# A nanobody against a SpoIIAA-like protein

A tryptophan on one of the target's helices was the most distinctive residue of this site, offering a broad aromatic face and a ring NH that can donate a hydrogen bond. The target was a SpoIIAA-like protein from Pseudomonadota, possibly a single domain of it, and the binder was a nanobody. Every structure and outcome here was predicted by computer, and none was measured.

Target sequence: MIAILPAPPHLAAFRFDGLLSGEDFDVCVGEVERRLATQPRINLFCDMTRHGGITLDALAKDMRYAFGHFGELGRYARCAIVTDRPWIAAIAGVEDAMLSHTEMRCFAPAQREAAMAWAREVPSGPR

Starting nanobody: QVQLQESGGGLVQAGGSLRLSCAASGRTDGIEAMAWFRQTPGKEREFVAAIDWSDGYKLYADSVKGRLTISRGNAKNTVSLQMNVLKPDDTAVYYCAAIVSEDNKIKFYWGQGTQVTVSS

The two are predicted to dock like this:
């Protein structure tokens, strides 16, 4: 299950409850595509504090599929991930070299406001 | 600021066992997890196993589930990887990693690696 969070035009912000379904993925794709229609680069904010049992493999596959599916890698400047165990998301990032164009930061739930503030900053240009 | 030293690698026949150990020193108070990765020549580093430093939650790569076990070692700031039913495909340099929270970022500190060779 997924909720789209209020955000400025250059930010796609989500809260995830449990594993992504095909329908949840379609919601994410639609929101990202809508923002990319008017913005050359966007930031992402993903609140994963309510996922119930996502595995490293599932997380890595979702990240790889999402970045590959959402178009060119240069269109995503920042990705903020909020999770009970930020080190799990960081491990997924180590295994996925396609994140070289995107700055990923992982935050504990207590740092959610800092994560959102960082994700709301206007993206710098590519390079 | 975190130094890691691996030990326990070596040559073993297929079906055999090894226990790897890693000791962390330096500024260890920010460690959130300890992990093992491995790398074969010409490939990128591959995640093997990790353990949450606060509550002991464990995460394994699917390729090693049921054969490899990560645990906290007997010595302070030590992590172990028990490797059972070893296969030639497990041959790699095994790296210990400390996963540390600094300035709202996650940083990785890496050991020098220890060679594990599984002969058929």
């Amino acid at each position: 299950m997924i909720a789209i969070l209020p955000a400025p035009p250059h930010l796609a912000a989500f809260r995830f409850d449990g594993l992504l379904s095909g329908e949840d993925f379609d919601v994410c794709v639609g929101e990202v595509e809508r923002r990319l229609a008017t913005q050359p680069r966007i930031n992402l904010f993903c609140d994963m504090t309510r996922h119930g049992g996502i595995t490293l493999d599932a997380l890595a596959k979702d990240m790889r599929y999402a970045f590959g599916h959402f178009g060119e890698l240069g269109r995503y400047a920042r990705c903020a991930i909020v999770t009970d165990r930020p080190w799990i998301a960081a491990i997924a990032g180590v295994e996925d070299a396609m994140l070289s164009h995107t700055e990923m930061r992982c935050f504990a739930p207590a740092q959610r406001e800092a994560a959102m503030a960082w994700a709301r900053e206007v993206p710098s240009g590519p390079r | 600021q975190v130094q890691l030293q691996e030990s326990g690698g070596g040559l073993v026949q297929a079906g055999g066992s090894l226990r790897l150990s890693c000791a962390a020193s330096g500024r260890t108070d920010g460690i959130e997890a300890m992990a093992w990765f491995r790398q074969t020549p010409g490939k990128e580093r591959e995640f093997v196993a990790a353990i949450d430093w606060s509550d002991g939650y464990k995460l394994y790569a699917d390729s090693v589930k049921g054969r490899l076990t990560i645990s906290r070692g007997n010595a302070k700031n030590t992590v172990s990887l028990q490797m059972n039913v070893l296969k030639p495909d497990d041959t790699a340099v095994y790296y210990c990693a400390a996963i540390v929270s600094e300035d709202n970022k996650i940083k990785f500190y890496w050991g020098q690696g220890t060679q594990v060779t599984v002969s058929s």

Numbering runs sequentially along each chain, without an antibody scheme. At the start, the nanobody's A33, A50, D52, Y57, L59 and I99 surrounded that tryptophan, W87, while D52 and D55 paired with the target's R85. Framework residues F37 and F47 covered the target's I91, and CDR3 reached toward the strand carrying its R105 and F107.

Each mutant was compared with the template, the best design up to that point, which at first was the starting nanobody.

## 1. A33I and D55S

Combining A33I in CDR1 with D55S in CDR2 was predicted to impair binding severely, and the template stayed. A33 had rested against the target's W87, and D55 had formed a salt bridge with R85. The mutant had no reliable pose. Isoleucine may have crowded the ring, and serine lacks the charge for a salt bridge, but the effects could not be separated.

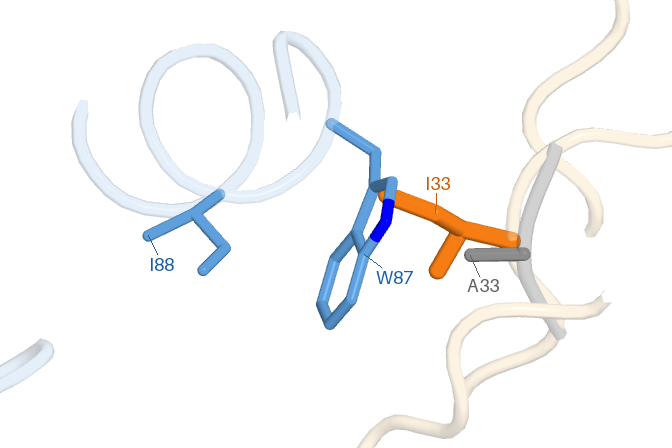
A33I beside target W87 and I88, overlaid on the template's pose, with the old side chain gray, the new one orange and target residues blue. The close-ups each come from a single predicted structure, whose polar contacts are dashed; the text follows the consensus of the predictions, so the two can differ.

## 2. D52Y and I99Q

With D52Y in CDR2 and I99Q in CDR3, predicted affinity was far lower, and the pair was dropped. D52 had paired with the target's R85 while both touching and hydrogen-bonding to W87. I99 had lain against W87 and I91. No convincing complex emerged, plausibly because a compact charge became a bulky ring while a hydrophobic contact turned polar.

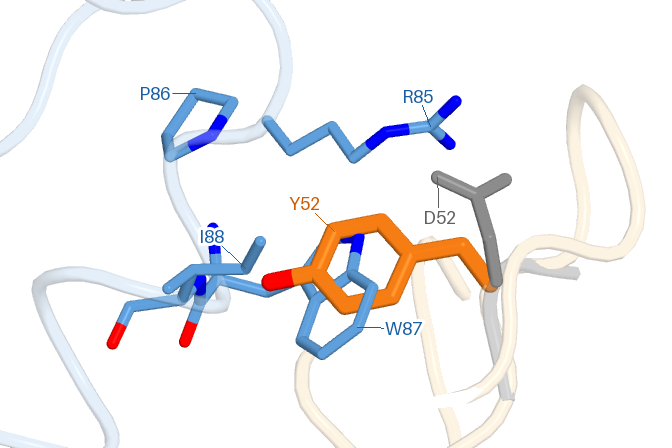
D52Y overlaid on the template's pose, near target R85, P86, W87 and I88.

## 3. D52H and Y57W

The CDR2 changes D52H and Y57W were computed to be strongly unfavorable and were not kept. Both original residues had touched the target's R85 and W87, but the mutant could not be placed with confidence. Histidine cannot supply aspartate's negative charge, and tryptophan may have been too large for the space Y57 occupied.

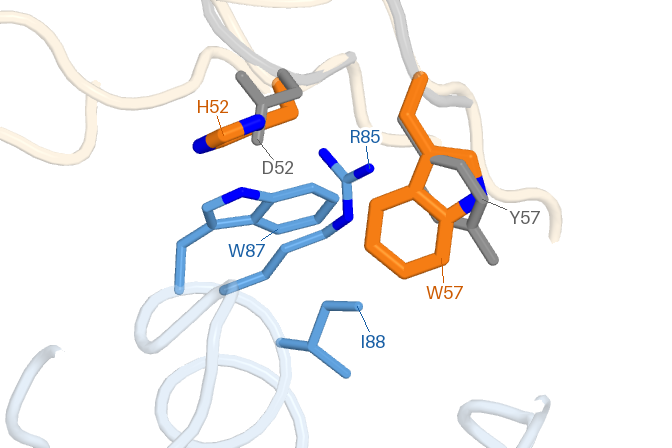
Y57W and D52H overlaid on the template's pose, with target R85, W87 and I88.

## 4. I99T and I106V

Predicted affinity fell sharply with I99T and I106V, both in CDR3, so the template stood. I99 had covered the target's W87 and I91, and I106 its P86 and A90. The mutant's pose was uncertain. Both replacements are smaller, and together they may have left too little nonpolar surface against the helix.

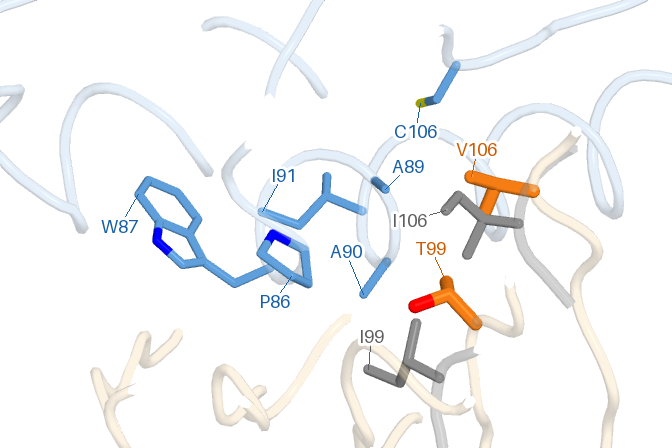
I99T and I106V with target P86, W87, A90 and I91.

## 5. F108R

The single CDR3 change F108R was predicted to improve binding greatly, and this mutant became the template. Phenylalanine had lain on the target's A90, I91 and V94. Arginine still touched A90, and it added a hydrogen bond to that residue's backbone and a salt bridge with D96. Its long stem and polar tip apparently suited the edge of this hydrophobic patch.

The neighbors shifted too. The nanobody's E32 reached W87, I99 gained A90 as I106 lost it, and L59 traded I88 for D57.

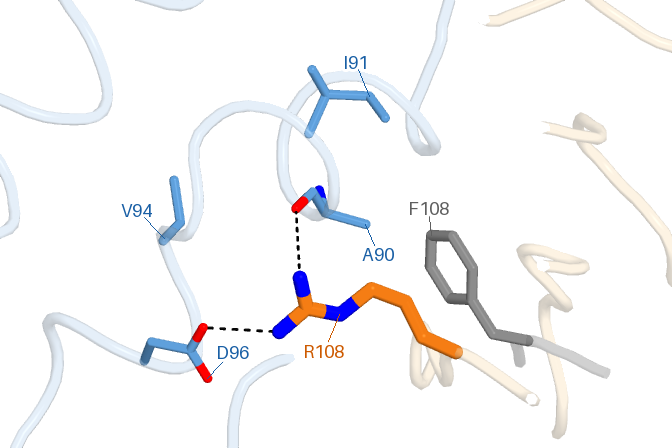
F108R with target A90, I91, V94 and D96.

## 6. I106N and R108V

Together, I106N and R108V in CDR3 lowered predicted affinity drastically and were discarded. In the template, I106 touched the target's P86 and C106, while R108 engaged A90 and D96. No trustworthy pose remained. Valine cannot make arginine's side-chain bonds, and asparagine is a poor substitute in nonpolar packing, so either could have been responsible.

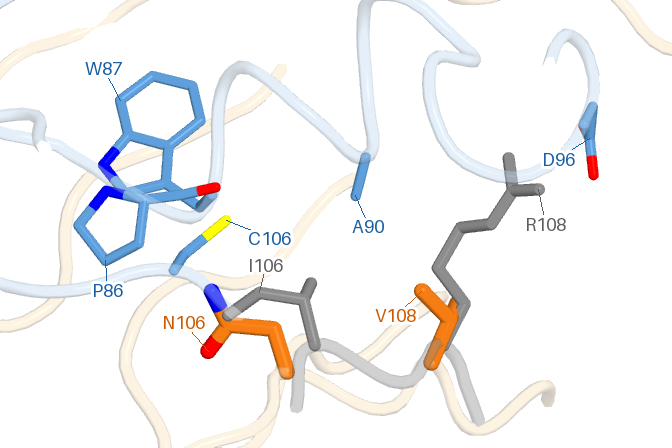
I106N and R108V overlaid on the template's pose, with target P86, A90, D96 and C106.

## 7. L59T

L59T in CDR2 left predicted affinity about the same, and leucine was retained. Leucine had touched the target's D57 and W87. Threonine kept W87, reached L56 and hydrogen-bonded to the backbone of D57. The polar bond may have offset the smaller hydrophobic surface.

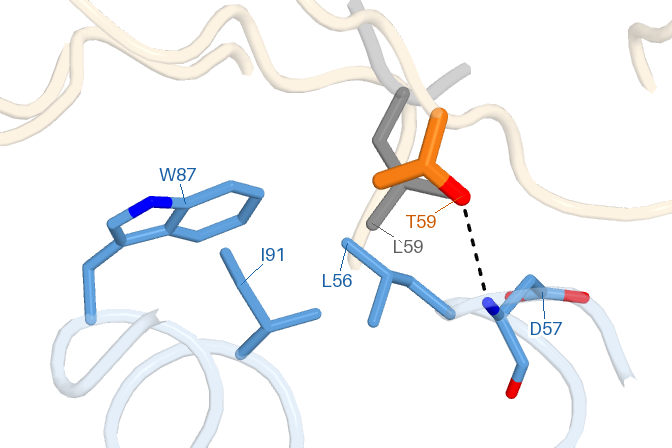
L59T with target L56, D57, W87 and I91.

## 8. D52Y and I99E

Pairing D52Y with I99E was computed to be highly unfavorable, and neither was adopted. D52 had held the target's R85 and W87, and I99 had fitted against W87, A90 and I91. The mutant found no dependable placement. Besides losing the aspartate, it put a charge where there had been nonpolar packing, which is usually costly.

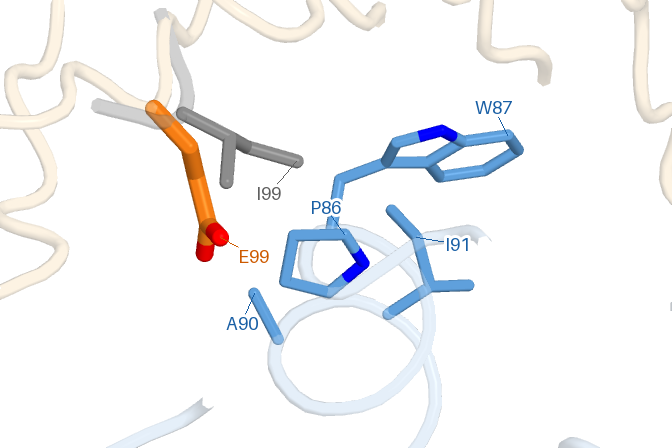
I99E overlaid on the template's pose, near target P86, W87, A90 and I91.

## 9. Y57Q and N104F

Predicted affinity was higher with Y57Q in CDR2 and N104F in CDR3, and both entered the template. Y57 had touched the target's L56 and R85, whereas glutamine touched only L56.

At 104, phenylalanine gave up asparagine's side-chain hydrogen bonds to the target's Q111 and the C106 backbone. It kept the backbone-to-backbone bond with C106 and the packing on R105 and F107, neighbors that could suit an aromatic ring. R108 lost its salt bridge with D96. This comparison alone could not assign the gain to either change.

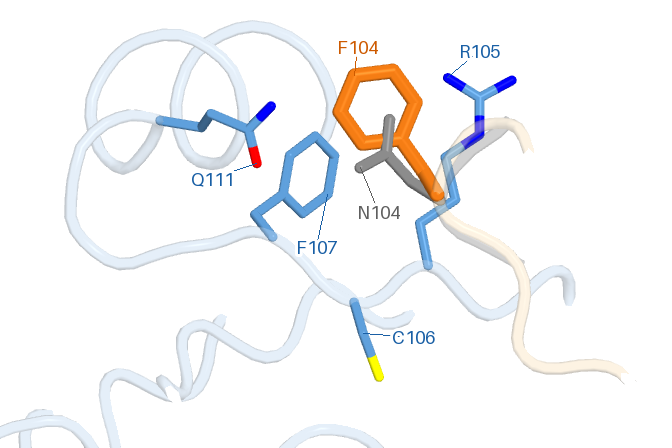
N104F with target R105, C106, F107 and Q111.

## 10. Q57Y

Reverting the CDR2 change with Q57Y was predicted to impair binding, so glutamine stayed. Tyrosine exchanged glutamine's contact with the target's L56 for packing on R85 and W87, and R108 regained D96. These contacts did not explain the loss. Still, the reversion isolated position 57 and showed that glutamine was preferred in this background.

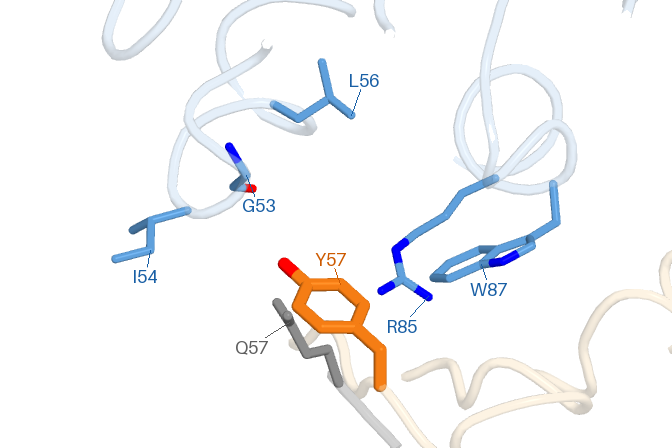
Q57Y with target L56, R85 and W87.

## 11. E32A and D55N

E32A in CDR1 with D55N in CDR2 was computed to be unfavorable, leaving the template in place. Alanine kept glutamate's contact with the target's W87 but lost P86. Asparagine gave up the salt bridge with R85 and found no lasting partner, while Q57 left L56. New salt bridges, from the nanobody's D62 to K61 and R108 to D96, apparently did not compensate.

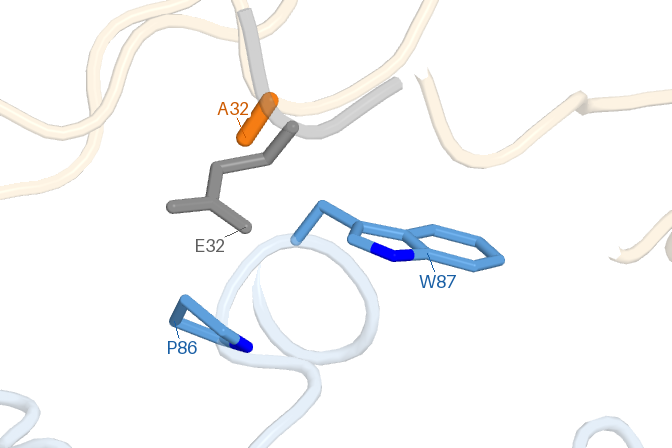
E32A beside target P86 and W87.

## 12. K107R

K107R in CDR3 was computed to be essentially neutral and was not carried forward. Neither side chain made a persistent contact with the target, and the charge was conserved, which probably explains the result. Q57 slipped off the target's L56 at no evident cost.

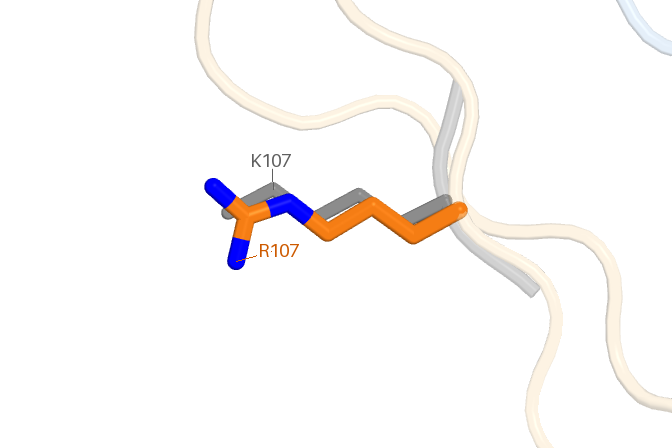
K107R, with no target residue near enough to be drawn.

## 13. L59N and I106T

L59N in CDR2 and I106T in CDR3 gave a much lower predicted affinity and were rejected. L59 had spanned the target's L56, D57, W87 and I91, but asparagine touched only L56. T106 kept P86, lost C106 and hydrogen-bonded to E95.

Elsewhere, E32 left P86, Q57 moved from L56 to hydrogen-bond with R85, and R108 regained D96. The added polar bonds seemed a poor exchange for the lost packing. Since threonine had been tolerated at 59, polarity there was unlikely to be the whole explanation.

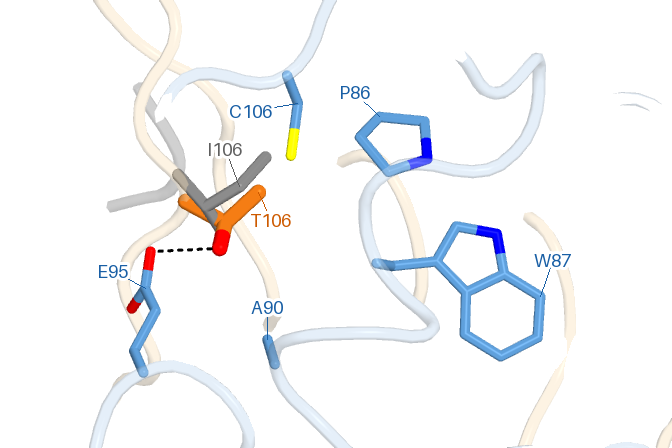
I106T with target P86, W87, A90, E95 and C106.

## 14. D52N and D55N

The CDR2 pair D52N and D55N was predicted to impair binding heavily, and the aspartates stayed. Each had formed a salt bridge with the target's R85, and D52 had also bonded to W87. The amides yielded no credible pose. Because asparagine is nearly the same size as aspartate, this pointed to charge as the important property.

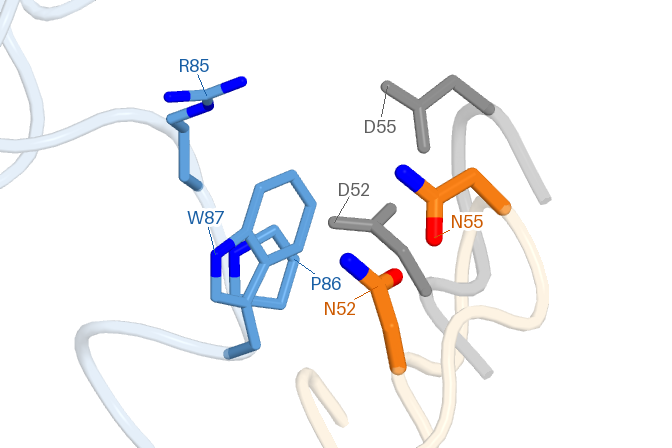
D52N and D55N with target R85, P86 and W87.

## 15. D52W and Q57D

Predicted affinity dropped steeply with D52W and Q57D in CDR2, so the template was unchanged. D52 had engaged the target's R85 and W87, and Q57 had touched L56. The mutant's position was unresolved. An aspartate at 57 apparently could not replace the one at 52, although the bulk of tryptophan may have been damaging in itself.

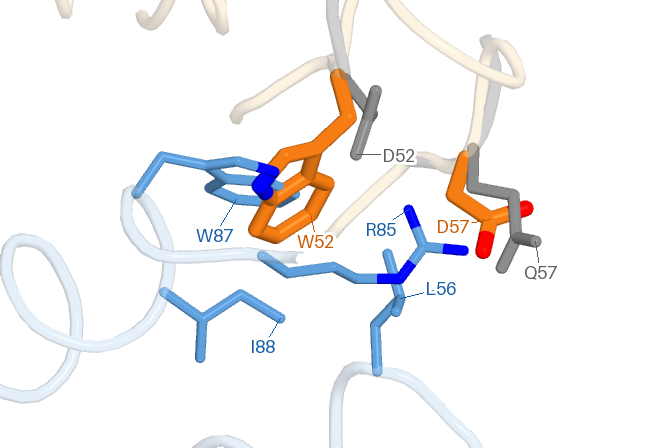
D52W and Q57D overlaid on the template's pose, with target L56, R85, W87 and I88.

## 16. E32W and A33L

In CDR1, E32W and A33L were computed to be very unfavorable and were set aside. E32 had lain against the target's P86 and W87, and A33 against W87. No firm pose was found. As in the first mutant, a larger residue at 33 accompanied the loss, suggesting limited room, though it was never tested alone.

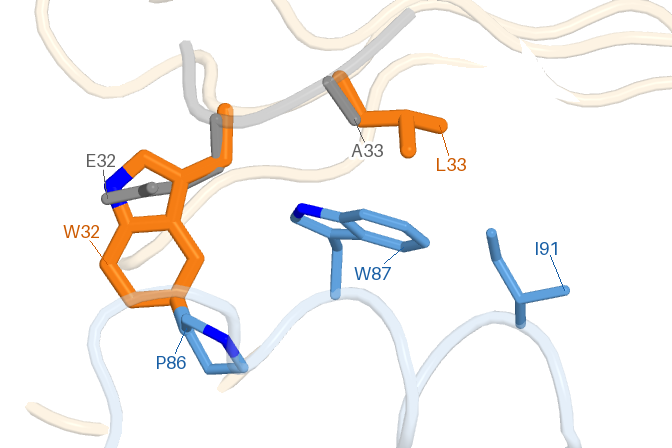
E32W and A33L with target P86, W87 and I91.

## 17. A50G and I99L

A50G in CDR2 with I99L in CDR3 was predicted to improve binding, and both were kept. Glycine only grazed the target's W87, where alanine had packed against it. Leucine held W87 and I91 but lost A90.

Around them, the nanobody's F47 and I106 gained W87, and K105 formed a salt bridge with E95. F37 left I91, and I106 left C106. Removing a methyl group and moving a branch may have let the tryptophan settle differently, but neither change was isolated.

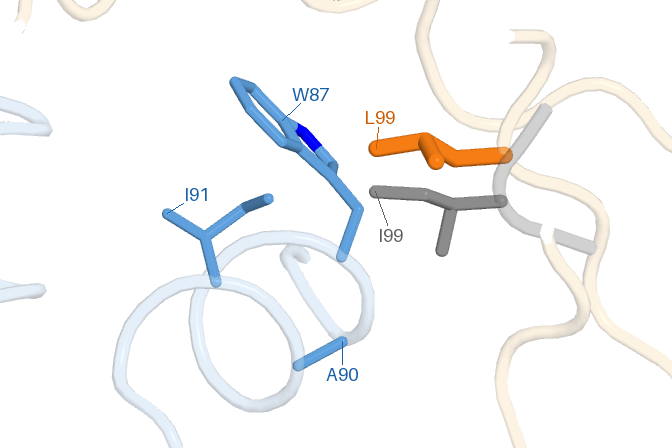
I99L with target W87, A90 and I91.

## What this target wants from a binder

The last mutant was the best overall, carrying A50G, Y57Q, I99L, N104F and F108R. Its interface was modelled with confidence, and its predicted affinity was far higher than at the start.

Final nanobody: QVQLQESGGGLVQAGGSLRLSCAASGRTDGIEAMAWFRQTPGKEREFVAGIDWSDGQKLYADSVKGRLTISRGNAKNTVSLQMNVLKPDDTAVYYCAALVSEDFKIKRYWGQGTQVTVSS

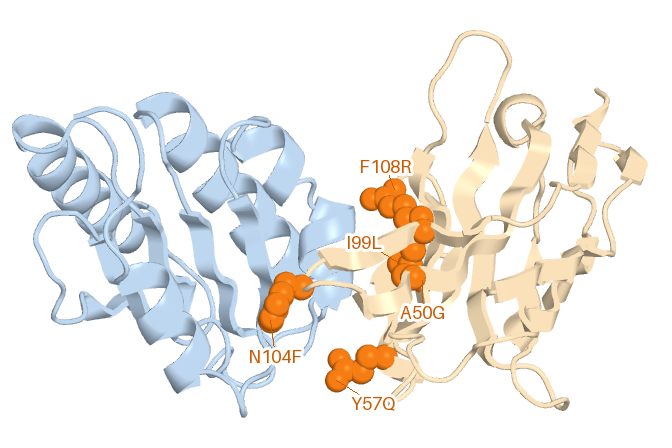
The final complex, with the target pale blue, the nanobody pale orange and side chains that differ from the start as orange spheres.

The predictions favored a close-fitting, largely nonpolar pocket around the target's W87 and the neighboring P86, A90 and I91. The nanobody's F47, L59, L99 and I106 supplied it, with E32 alongside and small residues at 33 and 50. Threonine was also acceptable at 59. The target's R85 appeared to need negative charge, supplied by D52 and D55, with D52 also hydrogen-bonding to W87.

At the edges, the predictions favored glutamine over tyrosine at 57 and arginine over phenylalanine at 108. R108 kept its bond to the A90 backbone, while its salt bridge with D96 seemed dispensable. F104 lay along the target's strand from R105 to F107, although its own contribution was uncertain.

The changes to avoid, judging from mutants that altered two positions at once, were replacing D52, neutralizing D55, enlarging A33, and putting smaller or polar residues at 99 and 106. Extra hydrogen bonds and salt bridges did not rescue predicted binding when packing on the target's helix was lost.